# Tuning a minibinder for phosphoglycerate mutase

The target is phosphoglycerate mutase from Panagrolaimidae.

Target sequence: MSGRLIYLIRHGERIDNVSHNWQKKSEYKSFKYDNSPLSDRGKVQGKELAKWFADKEVSHIFVSPFDRTLETASYMIGDREIPMKLEASFIEVLYLCEDPPGVRPKEDLIKKFPLIDTNYKSLIDPWNPKFKNEDLGDDGCFDRCRTAIKRVLNENEGNIAIVSHAATIRGILKALVGRATYVGQATVSVISEEDNTYIPVTISSADHLSDKSNLRPY

Starting binder: DREEREQKESRAAELREKIEAILAQEPSASVEGQLRILLRLAAHPWVDSELFRDVIEEAADRLASFM

In silico complex, binder last:
Amino acid sequence: MSGRLIYLIRHGERIDNVSHNWQKKSEYKSFKYDNSPLSDRGKVQGKELAKWFADKEVSHIFVSPFDRTLETASYMIGDREIPMKLEASFIEVLYLCEDPPGVRPKEDLIKKFPLIDTNYKSLIDPWNPKFKNEDLGDDGCFDRCRTAIKRVLNENEGNIAIVSHAATIRGILKALVGRATYVGQATVSVISEEDNTYIPVTISSADHLSDKSNLRPY
Amino acid sequence: DREEREQKESRAAELREKIEAILAQEPSASVEGQLRILLRLAAHPWVDSELFRDVIEEAADRLASFM
């Protein structure tokens, strides 16, 4: 009985969690409000994820197209050369995004994140995603999360990692294990697939983090 | 419980500061869009919105006036 492992990683702390003026910095002047990158602490959390990730066998890494999730994934991968599959089906719930979401141009993302798999085609357009019911709050993304995780699991073999957001990970957890649980920033949830049954091994683990305070699970 | 209450208070303080910073800026489509997102976050059940109700109401009034 082979247990495929599904790793769900929430991005690290965002710079807007600690600075309301972050867009005034010259390096972020062109960033949209909903595309806040990692804070300095978020970068440390990403490096701590790397230590946890170093011995994990993972065949596919799917990453939300926002900078904070790509930064988290890039730090987590570290010196490994695992491609990042930029997948908008795992983007932040749209009611909390600008319209369209503030995803940076593809050329800028590929330049900053060279591990992006340029041959992978996102199931949904990252620069103009359309989903029903996303005006209904965090639960609004449940349908697209269920659809996306089913397609990803059906179309791929081997262990997968998904680097995403609180509402989206909630939606994936609901689809797989029937529980819509909020997870902390930079935490890891591990689901084991056993004969089309999904068993939570751990949810929102912070064991790898040196500073477990204020991970904003709420 | 006590830990959950402290986290809700922390979220409220964080959101209050962000809303106040936006309210200090001149209205524009971009600024009002950001304010709208912050008000949606303030409506989450994990935020104790009563701790900054006056700021929320000021923000809502501003959005209504901007149309």
């Amino acid at each position: 009985m082979s247990g495929r492992l599904i790793y769900l990683i929430r991005h690290g702390e965002r710079i807007d969690n600690v600075s309301h003026n972050w867009q005034k910095k010259s390096e972020y002047k062109s960033f949209k409000y909903d595309n806040s990158p990692l804070s300095d602490r978020g970068k440390v959390q990403g490096k701590e994820l790397a230590k946890w990730f170093a011995d994990k066998e993972v065949s596919h890494i799917f990453v939300s197209p926002f900078d904070r999730t790509l930064e988290t994934a890039s730090y987590m991968i570290g010196d490994r050369e695992i491609p990042m599959k930029l997948e908008a089906s795992f983007i932040e719930v749209l009611y909390l995004c600008e319209d369209p979401p503030g995803v940076r141009p593809k050329e800028d993302l590929i330049k900053k994140f060279p591990l992006i798999d340029t041959n992978y085609k996102s199931l949904i357009d990252p620069w103009n995603p359309k989903f029903k019911n996303e005006d209904l709050g965090d639960d609004g993304c449940f349908d697209r999360c269920r659809t996306a995780i089913k397609r990803v699991l059906n179309e791929n073999e081997g262990n997968i990692a998904i680097v995403s957001h609180a509402a989206t990970i909630r939606g994936i957890l609901k689809a797989l294990v029937g529980r819509a649980t909020y997870v902390g920033q930079a935490t890891v949830s591990v689901i084991s697939e056993e004969d089309n049954t999904y068993i939570p091994v751990t949810i929102s683990s912070a064991d790898h983090l040196s500073d477990k305070s204020n991970l904003r699970p709420y | 419980d006590r830990e959950e209450r402290e986290q809700k208070e922390s979220r409220a303080a964080e959101l209050r500061e962000k809303i106040e910073a936006i309210l200090a800026q001149e209205p524009s489509a971009s600024v009002e869009g950001q304010l709208r997102i912050l008000l949606r976050l303030a409506a989450h059940p994990w935020v104790d919105s009563e701790l900054f109700r006056d700021v929320i109401e000021e923000a809502a009034d501003r959005l209504a006036s901007f149309m």

All structures and outcomes here are computed predictions rather than measurements, and real binding may differ.

## Helix 1 and the loop after helix 2

Problem. The starting binder is the first reference for comparison. Its R11, on helix 1, rests against target Y218. How does the mutation R11V fare?

Solution. The candidate ranks far higher and becomes the reference. V11 keeps the Y218 contact, while binder Q7 gains packing against target N214 and a hydrogen bond to the backbone of target R216. A compact hydrophobic side chain probably suits this spot better than a long, positively charged one near R216.

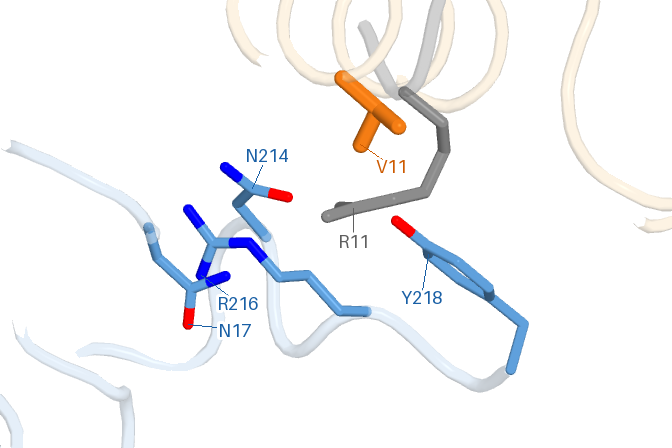
R11V is shown with the old side chain in gray, the new one in orange, and target N17, N214, R216 and Y218 in blue. The close-ups each come from a single predicted structure, whose polar contacts are dashed; only those that persist from model to model count as bonds in the text.

Problem. Binder E14, on helix 1, packs against and hydrogen-bonds to target N17 and forms a salt bridge with target R216. It also lies near the like charge of target D16. What does E14H do?

Solution. Computed binding goes down sharply, so the reference keeps E14. The candidate cannot be placed on the target with confidence. Losing the salt bridge may cost more than any relief from repulsion by D16 is worth.

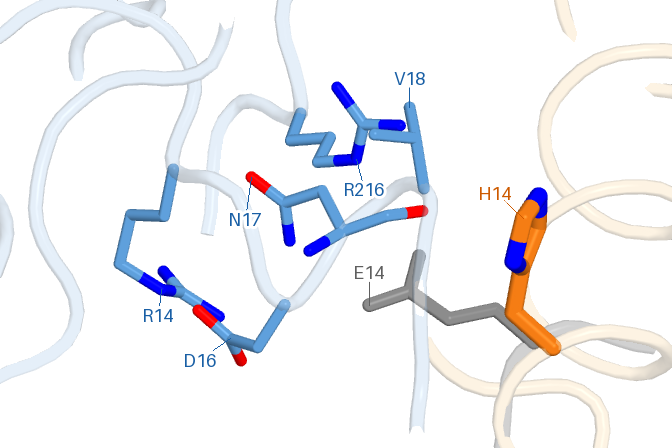
E14H is overlaid on the reference pose, near target R14, D16, N17 and R216.

Problem. K18, on binder helix 1, lies against target D16, forms a salt bridge with it and hydrogen-bonds to its backbone. The like charge of target R14 is close by. How does K18Y compare?

Solution. K18Y is predicted to be advantageous and is carried forward. Y18 hydrogen-bonds to D16 and lies against both D16 and target H20. Elsewhere, binder S10 gains a hydrogen bond to target N214, and binder I37 and W46 reach target Y33 and P217, respectively. Binder Q7 loses its backbone bond to target R216, and binder E14 is no longer close to D16. Tyrosine plausibly offers a broader surface and a polar tip without putting positive charge beside R14.

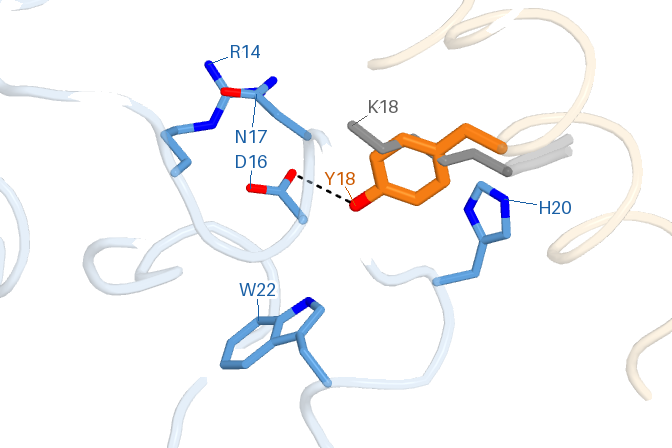
K18Y is shown with target R14, D16, N17, H20 and W22.

Problem. Binder E17, also on helix 1, leans on target H20. What follows from reversing its charge with E17R?

Solution. The mutation is predicted to be tolerated, ranking about level with the reference, which keeps E17. R17 only grazes H20, suggesting that close packing here is not essential.

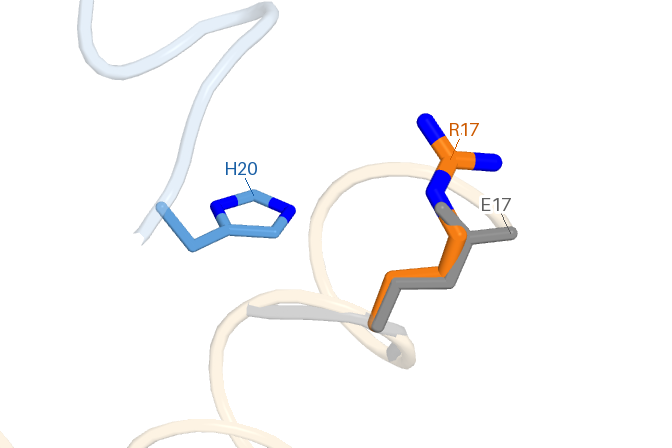
E17R is shown beside target H20.

Problem. V47, in the binder loop after helix 2, touches target Y218. Is V47F expected to help or hurt?

Solution. It is expected to hurt, and V47 stays. F47 still meets Y218, and binder V11 gains contact with target R216, but binder E14 loses its hydrogen bond and packing with target N17. The larger side chain may nudge the binder enough to disturb helix 1.

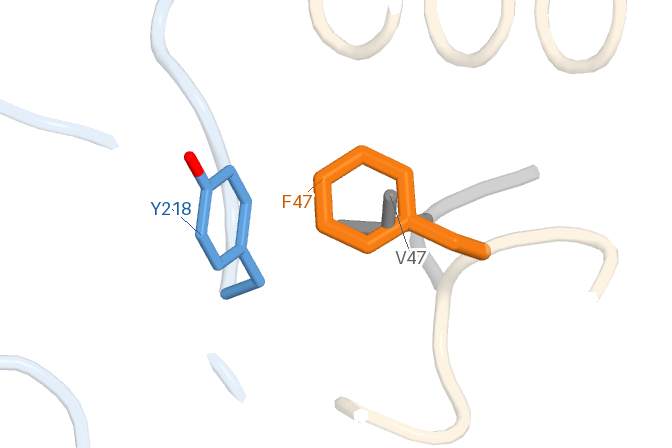
V47F is shown beside target Y218.

Problem. Q7, early in binder helix 1, now sits against target N214. Where does Q7A rank?

Solution. It ranks higher, joining R11V/K18Y in the reference. A7 touches N214 just as glutamine does, so the contacts alone do not explain the gain. Perhaps a methyl group supplies the useful packing without the cost of immobilizing a flexible side chain.

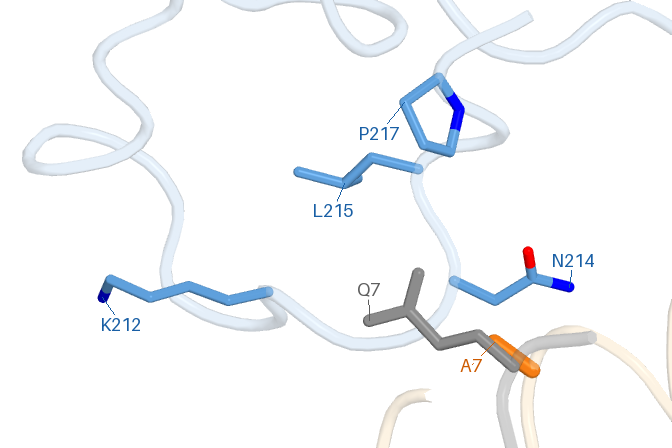
Q7A is shown with target K212, N214, L215 and P217.

Problem. Binder E14 retains its packing and hydrogen bond with target N17 and its salt bridge to target R216. What happens with the smaller, polar side chain of E14S?

Solution. E14S is computed to be strongly unfavorable and is set aside. The binder shifts, S14 makes no lasting contact with the target, and binder Y18 loses its hydrogen bond to target D16. Serine lacks the charge, and probably the reach, to hold glutamate's partners.

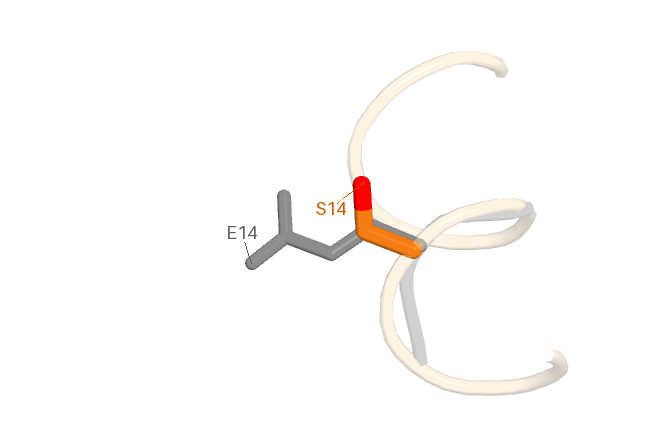
E14S is shown with the reference binder overlaid on the candidate's pose and no target residue near enough to draw.

Problem. E14N puts an amide in place of the binder carboxylate that engages target N17 and R216. How does this candidate fare?

Solution. It ranks far lower, leaving the reference unchanged. No reliable binding arrangement emerges. Asparagine can form hydrogen bonds but is shorter than glutamate and neutral, which suggests that polarity alone is insufficient here.

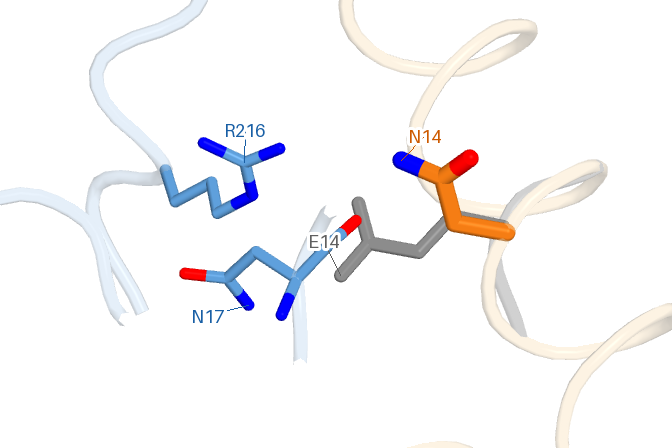
E14N is overlaid on the reference pose beside target N17 and R216.

## Helix 2 beside target Y95 and L96

Problem. L41, on binder helix 2, makes a hydrophobic contact with target L96. What is the effect of L41M?

Solution. The mutation is predicted to be highly damaging, so L41 remains. The candidate's position on the target is uncertain. Methionine is also hydrophobic, but its flexible, unbranched chain may fail to reproduce the fit of leucine.

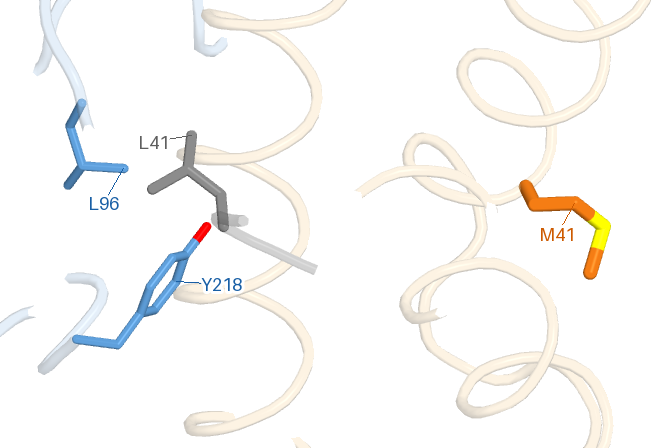
L41M is overlaid on the reference pose near target L96 and Y218.

Problem. Neighboring binder R40 lies along target Y95 and hydrogen-bonds to its backbone. How does R40K, which keeps the positive charge, compare?

Solution. Computed binding goes down, and the reference retains R40. K40 preserves both interactions with Y95 and even adds contact with target L96, so no lost contact accounts for the drop. Arginine's flat guanidinium group may offer better packing or hydrogen-bond geometry.

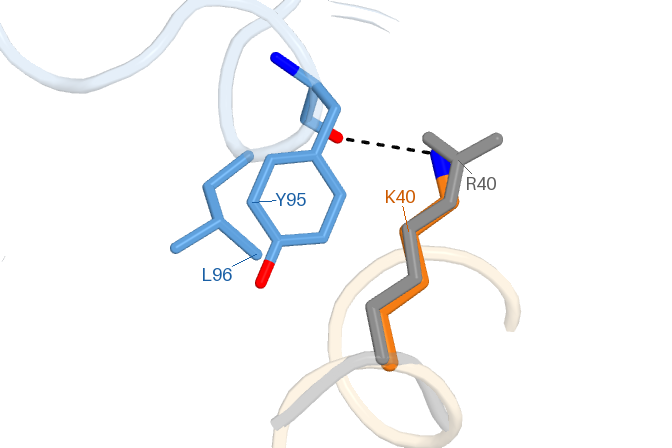
R40K is shown with target Y95 and L96.

## The target-facing side of helix 1

Problem. Binder V11 rests on target Y218. What does V11R, restoring the starting residue, do now that A7 and Y18 are present?

Solution. This candidate ranks far lower, and valine stays. Although the starting binder has a modelled pose with R11, this one has no dependable placement. The result agrees with the earlier comparison: a compact, uncharged side chain appears preferable in both backgrounds.

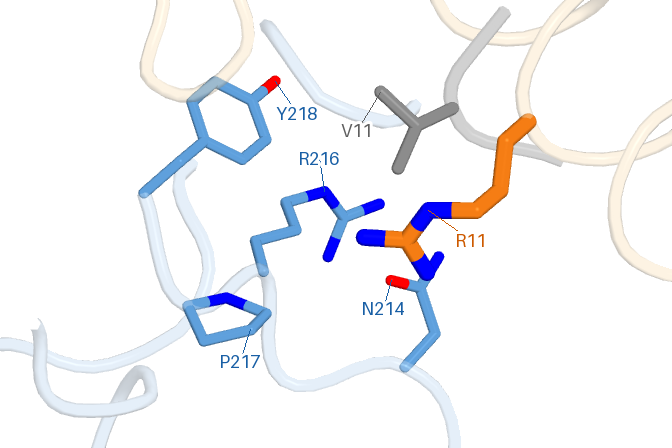
V11R is overlaid on the reference pose among target N214, R216, P217 and Y218.

Problem. Binder A7 touches target N214. How does A7T, adding a branch and a hydroxyl group, fare?

Solution. A7T is computed to be unfavorable and is not kept. T7 still touches N214 but gains no hydrogen bond. Since alanine outranks both glutamine and threonine, the likely explanation is its small size or its strong tendency to form helices.

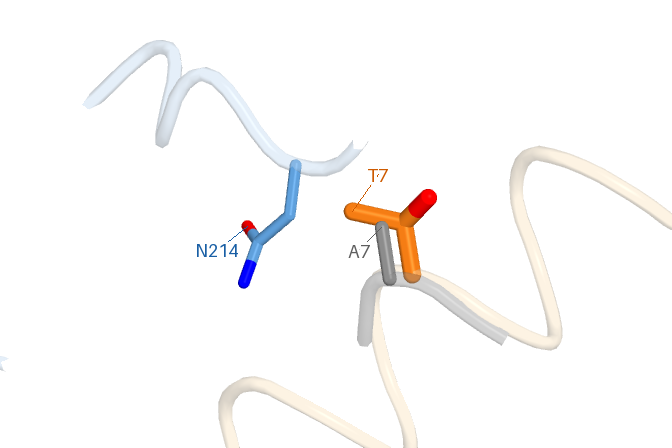
A7T is shown beside target N214.

Problem. Binder E17 sits against target H20. What is expected from E17K?

Solution. It is expected to hurt greatly, so E17 is retained. The prediction settles on no trustworthy pose. Charge reversal alone cannot be the reason, because arginine is tolerated at this position, and the contacts leave the difference between the two unexplained.

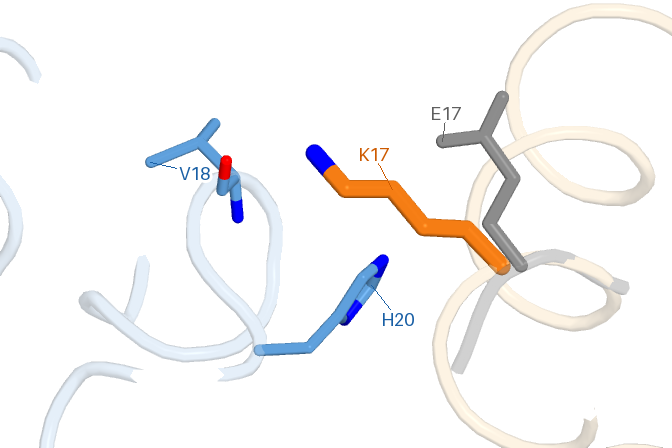
E17K is overlaid on the reference pose near target V18 and H20.

Problem. Binder E14 hydrogen-bonds to target N17 and pairs with target R216. Where does E14Y, with its aromatic ring and hydroxyl, rank?

Solution. It ranks far lower than the reference, which again keeps E14. The candidate's placement is too uncertain to assign contacts. With histidine, serine, asparagine and tyrosine all strongly disfavored, the site seems to need glutamate's negative charge, probably together with its reach.

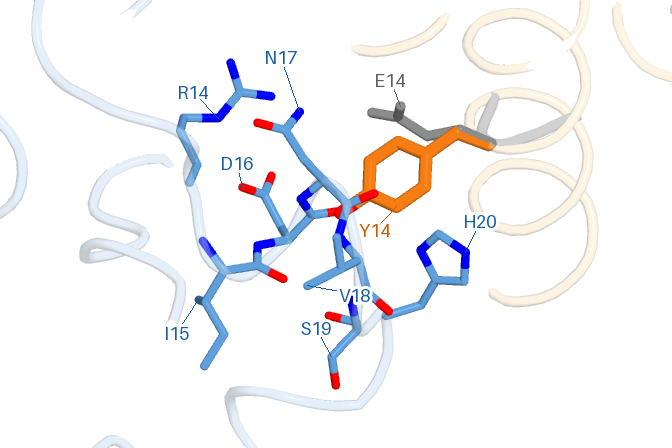
E14Y is overlaid on the reference pose beside the target stretch from R14 to H20.

## Around target Y33, D16 and Y218

Problem. S30, on binder helix 2, makes only glancing contact with target Y33. What does S30A do?

Solution. Computed binding goes down steeply, and S30 stays. No convincing complex is predicted, a result that the faint Y33 contact does not explain. The serine hydroxyl might support the binder's own structure, but that is conjecture.

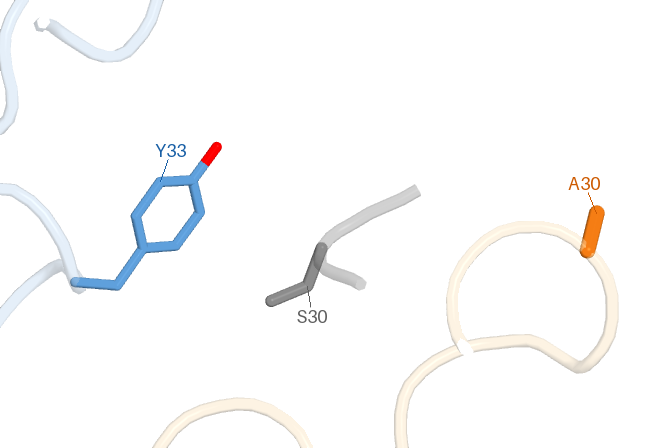
S30A is overlaid on the reference pose beside target Y33.

Problem. Y18, on binder helix 1, lies against target D16 and H20 and hydrogen-bonds to D16. How does Y18T, another residue with a hydroxyl, compare?

Solution. Y18T is predicted to be very damaging, so tyrosine remains. T18 merely brushes D16 and H20, and the hydrogen bond is gone. Threonine is probably too short to span a gap that both lysine and tyrosine can cross.

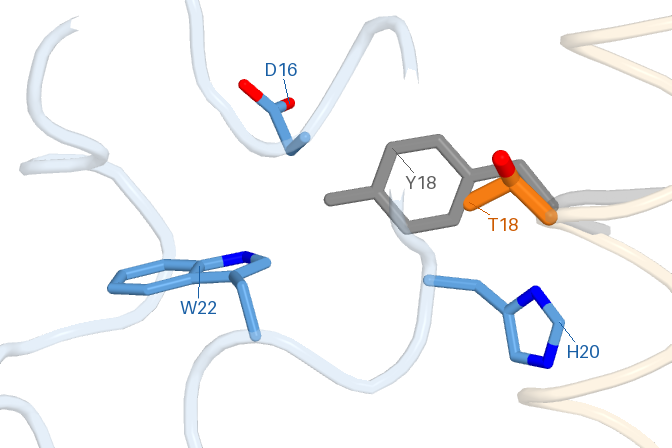
Y18T is shown with target D16, H20 and W22.

Problem. Binder loop residue V47 rests against target Y218. What happens with the longer, more flexible side chain of V47M?

Solution. The candidate ranks lower and is set aside. M47 keeps the Y218 contact and binder H44 gains a hydrogen bond to target D138, but binder A7 loses touch with target N214. As with phenylalanine, extra bulk in the loop may come at the expense of helix 1.

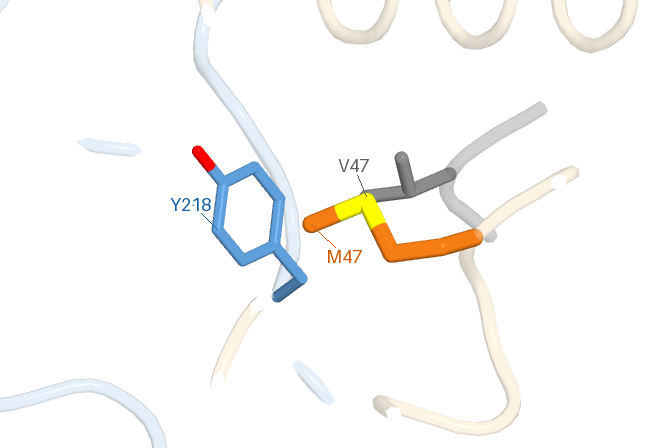
V47M is shown beside target Y218.

## The whole interface

The best design overall carries Q7A/R11V/K18Y. It ranks far higher than the starting binder, and its interface is predicted with confidence.

Final binder: DREEREAKESVAAELREYIEAILAQEPSASVEGQLRILLRLAAHPWVDSELFRDVIEEAADRLASFM

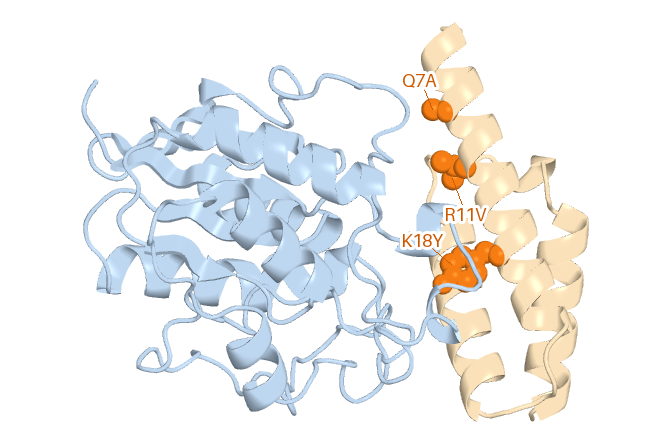
The final complex is shown with the target in pale blue, the binder in pale orange and the side chains that differ from the start as orange spheres.

On binder helix 1, the predictions favor glutamate at position 14 to engage target N17 and R216, and tyrosine at 18 to reach target D16 and H20. They also favor compact, nonpolar side chains toward the target's C-terminal loop: alanine at 7 against target N214 and valine at 11 against target Y218.

On helix 2, they favor leucine at 41 against target L96, arginine at 40 along target Y95, and serine at 30 despite its minimal contact. In the following loop, valine at 47 suits target Y218. Binder A21, Q34, I37, H44 and W46 also line the modelled interface, although no candidate tests them.

The predictions argue against removing the charge at binder position 14, shortening 18 to threonine, placing arginine at 11, or enlarging 7 or 47. Position 17 accepts glutamate or arginine but not lysine. Even swaps that look conservative, such as L41M and R40K, lower computed binding, so this target appears to select for side-chain shape as well as charge and hydrophobicity.